Designing an antibody Fv against a Rheinheimera DUF1488 family protein

The target is a DUF1488 family protein from Rheinheimera, possibly a single domain of it: MINGITLTAQEALQQFSLPQLIGRKCVVVAQAYGNGSVDMVFGEIADPAACEIDEEKTAALFVEYQANDDWHIVDLEADAPLVLLEETA

The starting Fv, with heavy (HC) and light (LC) chains each numbered sequentially: VH: EVQLVESGGGLVQPGGSLRLSCVASGLTIGFFEMSWVRQAPGKGLEWVSAIGRRTDNTYYSDSVKGRFTISRDSSMNTLYLQMDSLRVEDTAVYFCARMVDRLSSSRPGWSLYALYWGQGTLVTVSS VL: QSVVTQPPSVSAAPGQKVTISCSGGSFNIGSNPVSWYQQLPGTAPKLLIYDNSKRRSGIPDRFSGSKSGTSATLDITGLQTGDEADYYCGTRDDSSRSVVFGGGTKLTVL

Co-folded model of the target and the binder:
């Protein structure tokens, strides 16, 4: 069973500090297609230091996910939705 | 402030071996996808090999598969390219590159590009 | 021979505009963002443009990129003699999961 809260990346940053978010499990859109379909992924909020270009933040949040043993990064703009999953103890 | 410095190039006979090194500073090499890109004299850029972030999965162009091995040593912050069974057509300047591998919820497609480049090291394969 | 093609050379006078094209297919440029690199004589390539049109920090706005369908362009306005270089486009190739570069374009400023 998957429980979580749906919010935008900006709303998540308004409700939580970045240290509280890093490592949190989430579901995000990794890719949207012109026909209206999307690819959703399970990932975790990443440390921006591992994701920045030239020390500049390129998105509001970064999500890291694993597919086929590779790790990938999804940029979330401020208005991008995510589902923050229930935090485990 | 980010620097990638390649070494280990030189003159070698066909069938020989060389090991290239790329020492990184200003970045932690294991956080990022890293690639080797080569450029034969007077020719364009050709991707050779990559090593994925965190899991060290490796990828090779068809032209080098089975002959070259990419690896890294996080304690030394160094990327390697072991080149075996070298051929004359492997003659090139070899560059180390820190890659950006990025998807976006707001932009279609899978972005992959070389953000930081080393100065290159020359490998000459000649009999 | 790259599956992504560029004209081998272009030229223009100082102060003028030049356009460098980059043509590919559905499973490289058609699907994925394009990057552009400048290689000054005797030096390593340098990233100019990523994600089709975003300039890297420190790159002047007279360099601009765009993409339409399976083609991309780099526009350079206000040409300077220091812009004389080789220019490469690059993109992800979905089948190989790696970067494919265009063949390169030599820009001469006359």
């Amino acid at each position: 069973m998957i429980n979580g809260i749906t919010l935008t990346a900006q709303e998540a940053l308004q409700q939580f500090s970045l240290p509280q978010l890093i490592g949190r499990k989430c579901v995000v859109v990794a890719q949207a297609y012109g026909n209206g379909s999307v690819d959703m992924v399970f990932g975790e909020i990443a440390d921006p230091a591992a994701c920045e270009i030239d020390e500049e933040k390129t998105a509001a949040l970064f999500v890291e996910y694993q597919a086929n043993d590779d790790w990938h990064i999804v940029d979330l703009e401020a208005d991008a939705p995510l589902v923050l999953l229930e935090e485990t103890a | 402030e980010v620097q990638l410095v390649e070494s280990g190039g030189g003159l070698v006979q066909p069938g020989g071996s060389l090991r290239l090194s790329c020492v990184a500073s200003g970045l932690t090499i294991g956080f990022f996808e890293m690639s080797w890109v080569r450029q034969a004299p007077g020719k364009g850029l050709e991707w050779v090999s990559a090593i994925g972030r965190r899991t060290d999965n490796t990828y090779y162009s068809d032209s080098v598969k089975g002959r070259f091995t990419i690896s890294r040593d996080s304690s030394m912050n160094t990327l390697y390219l072991q080149m075996d069974s070298l051929r004359v057509e492997d003659t090139a300047v070899y560059f180390c590159a820190r890659m950006v591998d990025r998807l976006s919820s707001s932009r279609p497609g899978w972005s992959l590009y070389a953000l930081y480049w080393g100065q290159g090291t020359l490998v000459t394969v000649s009999s | 021979q790259s599956v992504v093609t560029q004209p081998p050379s272009v030229s223009a006078a100082p102060g003028q505009k030049v356009t460098i094209s980059c043509s590919g297919g559905s499973f490289n440029i058609g699907s994925n963002p394009v990057s552009w690199y400048q290689q000054l004589p005797g030096t390593a390539p340098k990233l100019l443009i990523y994600d089709n049109s975003k300039r890297r920090s420190g790159i002047p706005d007279r360099f601009s990129g765009s993409k339409s369908g399976t083609s991309a362009t780099l526009d350079i306005t206000g040409l300077q003699t220091g812009d004389e270089a080789d220019y490469y486009c690059g993109t992800r190739d979905d089948s190989s999961r790696s970067v494919v570069f265009g063949g390169g374009t030599k820009l001469t400023v006359l």

Structures and binding changes alike are computed rather than measured, with each variant scored on its predicted interface.

1. HC L103W with LC R97A is inferior to the start by the score. In CDR-H3, Trp103 keeps leucine's backbone hydrogen bonds to target Ile73 and Asp75 and adds a hydrogen bond to Tyr65, but trades packing on Val74 for Gln31. LC Ala97 loses arginine's salt bridge to target Asp70. Either the bulky ring or the missing charge could be responsible.

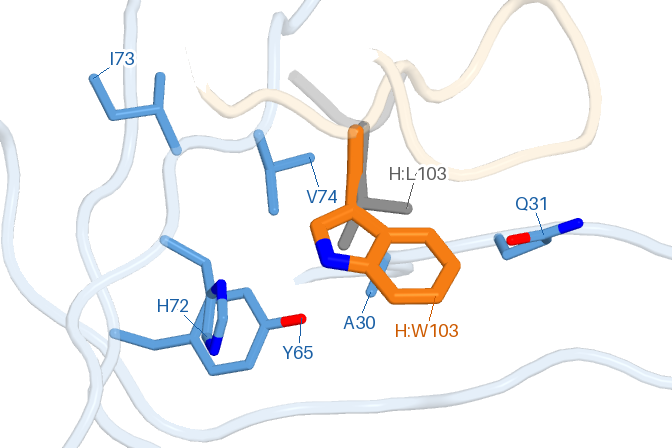
HC L103W near target Gln31, Tyr65 and Val74, with the old side chain gray, the new one orange and target residues blue. Each close-up shows one of several predicted models, with close polar atoms joined by dashes; some don't hold up in repeat predictions, and the text doesn't count them.

2. HC F32W with HC W110I scores level with the start, which stays. Trp32 in CDR-H1 rests on target Ala50 just as phenylalanine does. Ile110 gives up the packing against target His72, while HC Gly109 gains a backbone hydrogen bond to Gln31. The large ring at 110 appears replaceable.

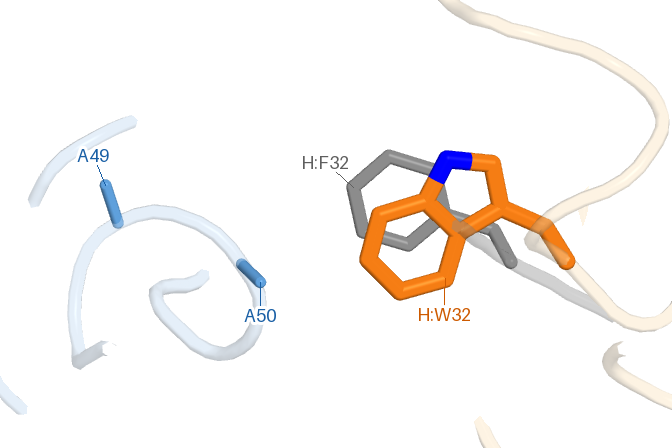
HC F32W beside target Ala49 and Ala50.

3. HC Y116T with LC R97Y also leaves the score about unchanged and is not kept. The hydrogen bond from HC Tyr116 to target Asp54 disappears, as does the LC Arg97 salt bridge. Both seem dispensable, which shifts suspicion in variant 1 toward Trp103.

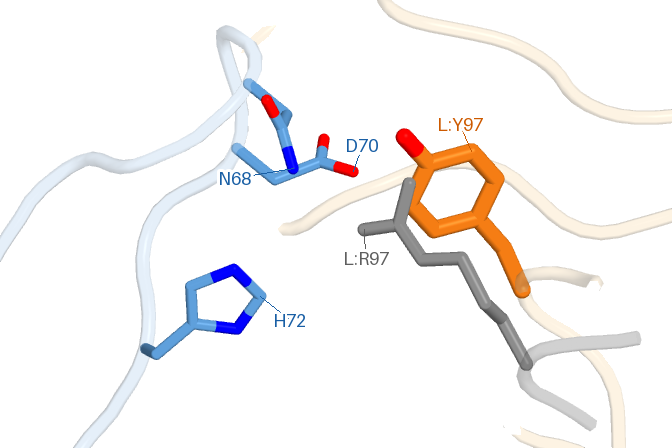
LC R97Y with target Asn68, Asp70 and His72.

4. HC R53W with HC S104M is inferior by the score. Trp53 in CDR-H2 covers the same target residues as arginine (Glu64, Trp71 and Ile73) but cannot form the salt bridge to Glu64. Met104 adds packing on target Asp75 and Glu77, where serine only grazes the surface. The lost charge pair plausibly outweighs the added contact.

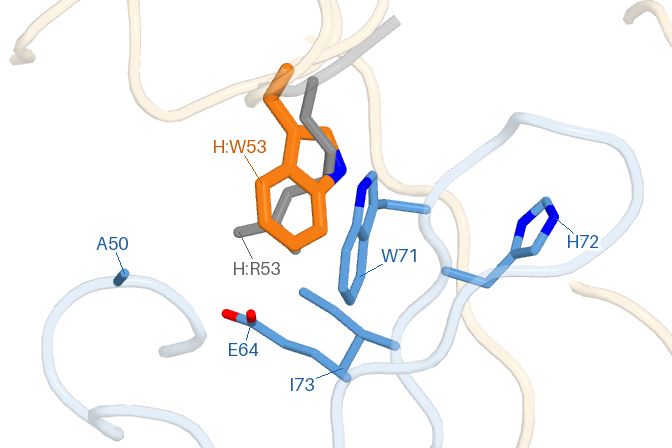
HC R53W with target Glu64, Trp71 and Ile73.

5. HC W110F with HC L115R likewise scores as inferior. Phe110 still lies against target His72. Arg115 swaps leucine's hydrophobic contact with target Ile53 for a salt bridge to Glu55, and both HC Tyr116 and LC Arg56 lose their bonds to Asp54. That rearranged edge is the likelier cost.

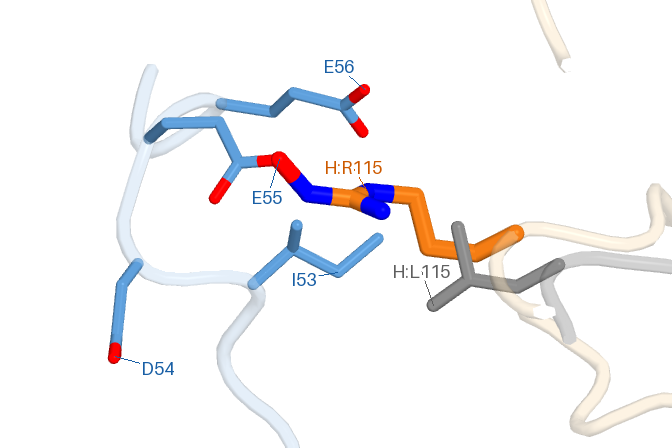
HC L115R near target Ile53, Asp54 and Glu55.

6. HC S104K with HC P108K is far inferior by the score. The original CDR-H3 residues only brush the target, Ser104 near Ala30, Val74 and Asp75, and Pro108 near Ala32. The variant has no reliable predicted pose, so contacts cannot explain the drop. Losing proline's rigidity or adding two long, charged side chains may unsettle the loop.

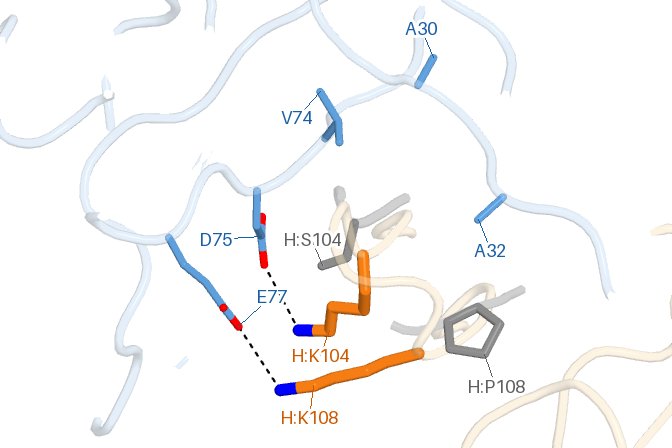
HC S104K and P108K with target Ala30, Ala32, Val74 and Asp75.

7. HC D101Y with HC R102W comes out inferior. Tyr101 loses aspartate's hydrogen bond to target His72. Trp102 packs against target Ile53, Ile73 and Asp75, but lacks arginine's salt bridge to Asp75 and hydrogen bond to the Cys51 backbone. Aromatic bulk seems a poor substitute for these polar links, even with HC Arg98 newly pairing with target Glu52.

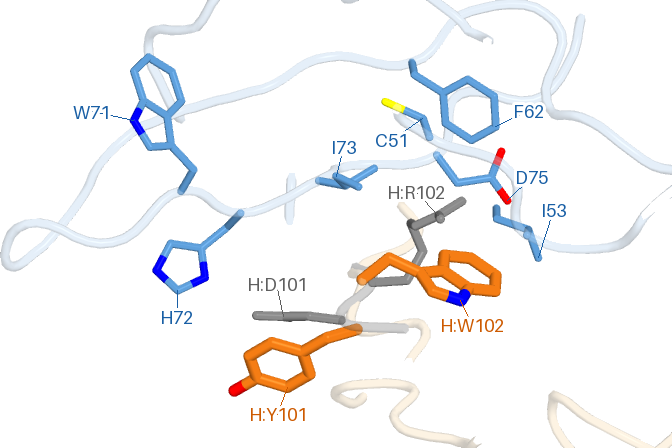
HC D101Y and R102W with target Cys51, His72, Ile73 and Asp75.

8. HC R53I with HC R54L is far inferior by the score, and the start remains the best design so far. Both arginines normally form salt bridges to target Glu64 and lie against Trp71. With hydrophobic replacements, the model cannot place the antibody with confidence. Together with variant 4, this suggests that Glu64 needs positive partners.

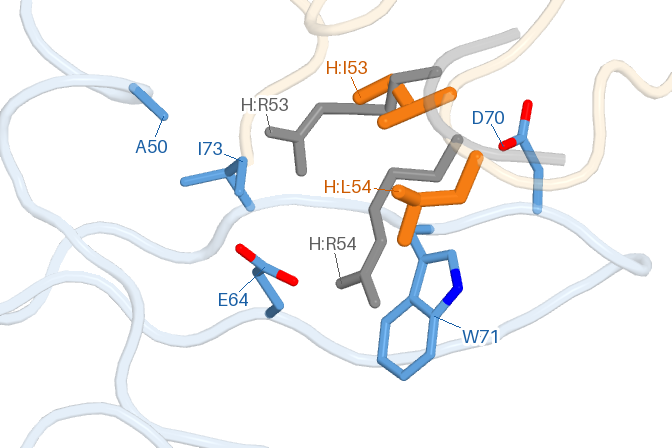
HC R53I and R54L with target Glu64, Trp71 and Ile73.

9. HC L103Q with HC W110S ties with the start and is set aside. Gln103 preserves leucine's packing and backbone bonds, and its amide adds a hydrogen bond to target Tyr65. Ser110 loses the contact with target His72. A gain and a loss may be cancelling.

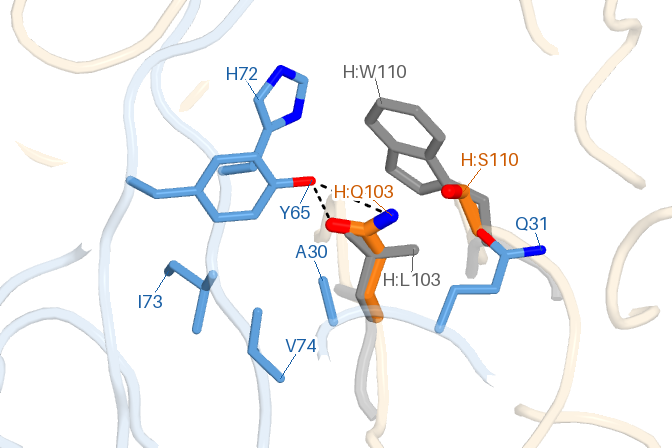
HC L103Q and W110S with target Tyr65, His72 and Val74.

10. HC G52R with HC S105M is superior by the score and becomes the best design so far. Glycine at 52 in CDR-H2 has no lasting contact, whereas arginine reaches target Asp70 and forms a salt bridge. Met105 exchanges serine's hydrogen bonds to target Asp75 for packing on Val29, Ala80 and Pro81, a nonpolar patch suited to its flexible, greasy side chain. Either or both may drive the gain.

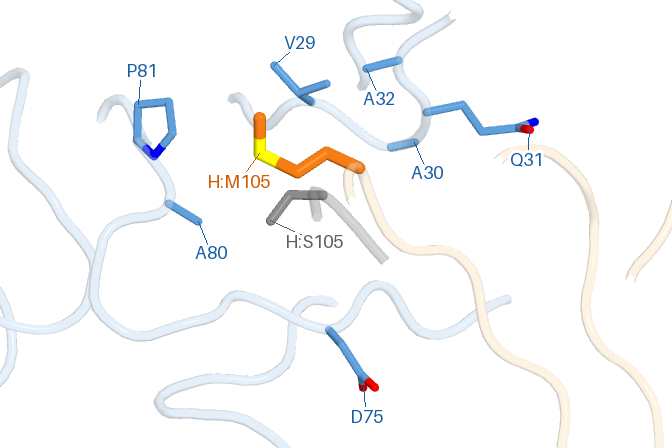
HC S105M with target Val29, Asp75, Ala80 and Pro81.

11. HC N57K alone is far inferior to that new design. Asn57 in CDR-H2 hydrogen bonds to target Asp70 and the backbone of Asp69. Lysine replaces both bonds with a salt bridge to Asp69. This acidic loop apparently favors the short amide's precise fit over a simple opposite charge.

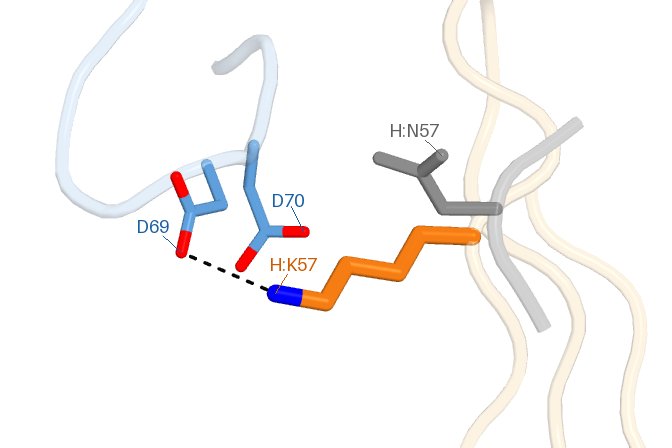
HC N57K beside target Asp69 and Asp70.

12. HC L103Q, now on its own, is superior by the score and is carried forward. Glutamine keeps the backbone pairing with target Ile73 and Asp75, shifts packing from Gln31 and Val74 to Ala30, and hydrogen bonds to Tyr65. Trp103 also makes that bond in variant 1, so the advantage probably lies in making it with a slender side chain.

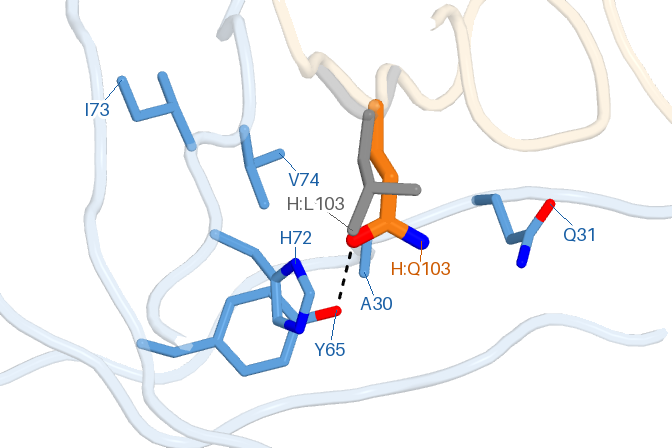
HC L103Q with target Ala30, Tyr65 and Ile73.

13. HC N57D with HC S106Y scores as far inferior. Asp57 loses both of asparagine's hydrogen bonds and puts a negative charge next to target Asp70. Tyr106 replaces serine's hydrogen bond to target Glu77 with packing there and a bond to Asp79. Given variant 11, position 57 is the stronger suspect.

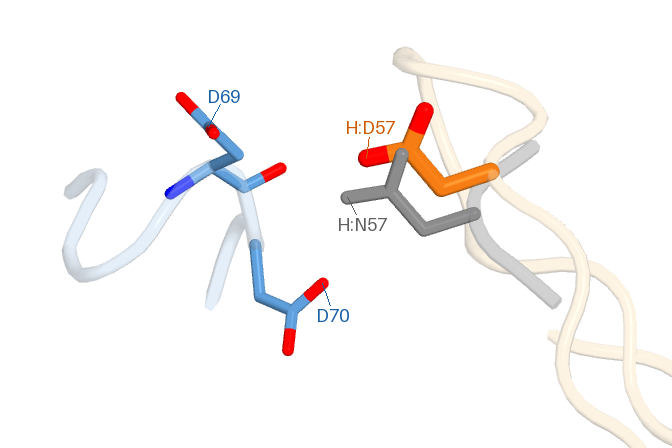
HC N57D beside target Asp69 and Asp70.

14. HC Q103L with HC M105S restores two starting residues and is far inferior by the score. Leu103 cannot hydrogen bond to target Tyr65. Ser105 regains a backbone bond to target Asp75 and touches Val29, but no longer reaches Ala80 or Pro81. The drop exceeds the gain from glutamine alone, suggesting that Met105 contributes too.

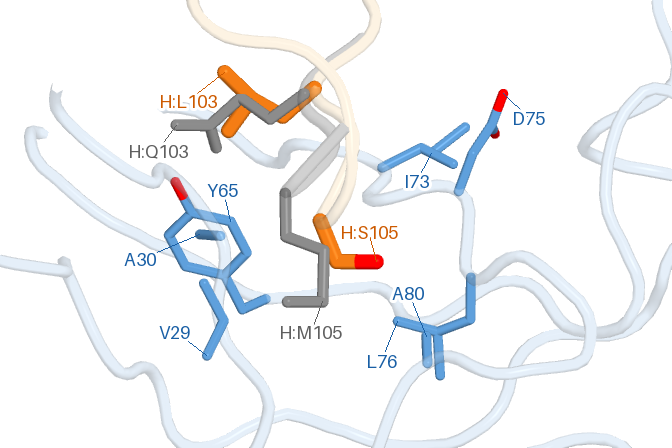
HC Q103L and M105S with target Val29, Tyr65, Asp75 and Ala80.

15. HC F32Y with HC T55V is about equal to the best design so far and is not adopted. Either ring at 32 only skims target Ala50 here. Val55 in CDR-H2 packs against target Trp71, which threonine merely grazes, but the extra contact brings no evident benefit.

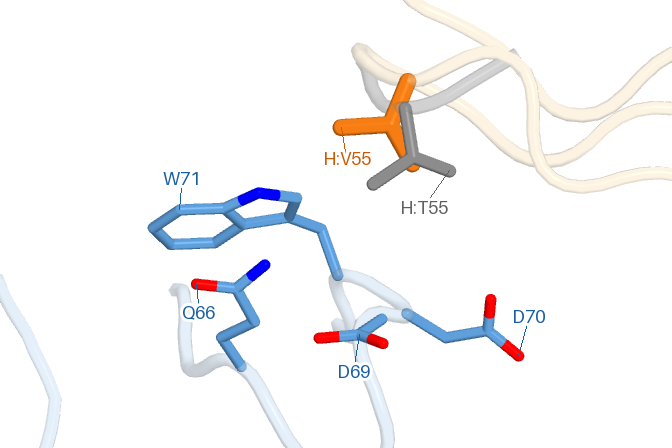
HC T55V near target Asp69, Asp70 and Trp71.

16. HC I29F with HC D101E is superior by the score, and both mutations are kept. Neither residue at 29 in CDR-H1 steadily contacts the target. Asp101 has by now lost its hydrogen bond to target His72, and glutamate, one carbon longer, restores it. That is the visible explanation, though Phe29 could help indirectly by shaping its loop.

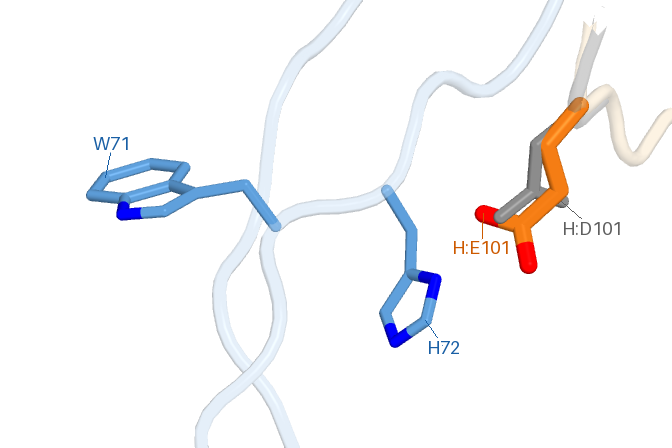
HC D101E with target Trp71 and His72.

17. HC Q103Y with HC L115K is far inferior by the score. Tyr103 hydrogen bonds to the target Ala32 backbone instead of Tyr65, while HC Ser104 and Gly109 lose their backbone bonds to Ala30 and Gln31. Lys115 leaves target Ile53 for salt bridges with Glu52 and Glu55. Both changes echo earlier losses, a large ring at 103 and a positive charge at 115, so the blame cannot be divided.

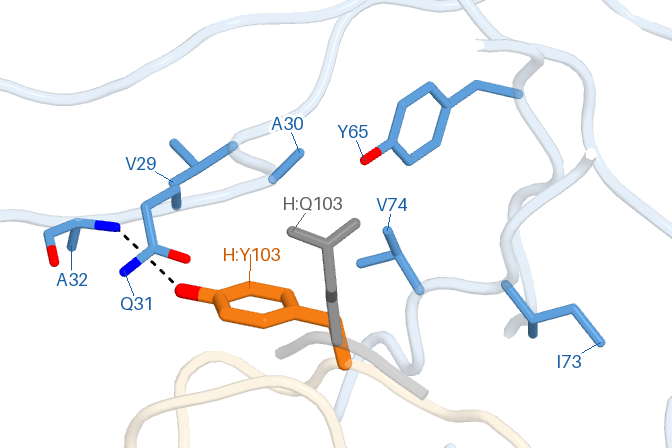
HC Q103Y with target Ala30, Gln31, Ala32 and Tyr65.

The best design overall is variant 16, which carries HC I29F, G52R, D101E, L103Q and S105M with an unchanged LC. It is far superior to the start by the score, and its interface is predicted with confidence: VH: EVQLVESGGGLVQPGGSLRLSCVASGLTFGFFEMSWVRQAPGKGLEWVSAIRRRTDNTYYSDSVKGRFTISRDSSMNTLYLQMDSLRVEDTAVYFCARMVERQSMSRPGWSLYALYWGQGTLVTVSS VL: QSVVTQPPSVSAAPGQKVTISCSGGSFNIGSNPVSWYQQLPGTAPKLLIYDNSKRRSGIPDRFSGSKSGTSATLDITGLQTGDEADYYCGTRDDSSRSVVFGGGTKLTVL

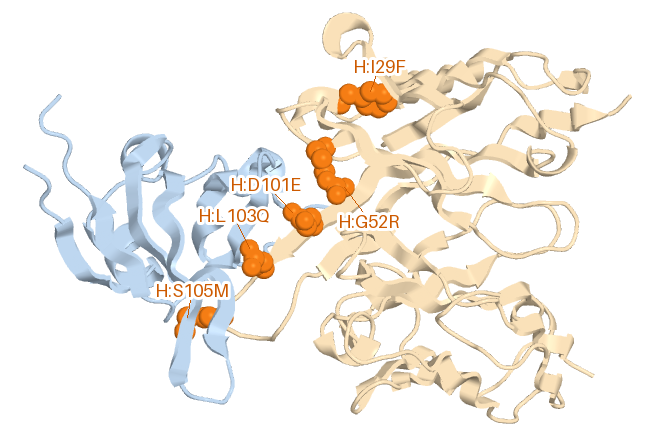
The final complex, with the target pale blue, the binder pale orange and side chains that differ from the start as orange spheres.

For this target, the predictions favor an interface carried by CDR-H2 and CDR-H3. In CDR-H2, they favor arginines at HC 53 and 54 for target Glu64, an arginine at HC 52 for Asp70, and a neutral asparagine at HC 57 for the Asp69 and Asp70 loop.

In CDR-H3, the backbone of HC 103 pairs with target Ile73 and Asp75, and glutamine is the favored side chain for reaching Tyr65. Around it, the preferred design has HC Glu101 for target His72, HC Arg102 for Asp75, HC Met105 for the Val29, Ala80 and Pro81 patch, and HC Leu115 for Ile53. Most of these were changed in pairs, so their individual shares are uncertain. HC 32, 55, 110 and 116 and LC 97 appear more tolerant.

The predictions argue against hydrophobic replacements for the interface arginines of the HC, large rings at HC 103, either charge at HC 57, and lysines at HC 104 and 108 together. Although the target is acidic, adding positive charge is no general recipe: at HC 57 and 115, new salt bridges displace existing contacts and accompany weaker predicted binding.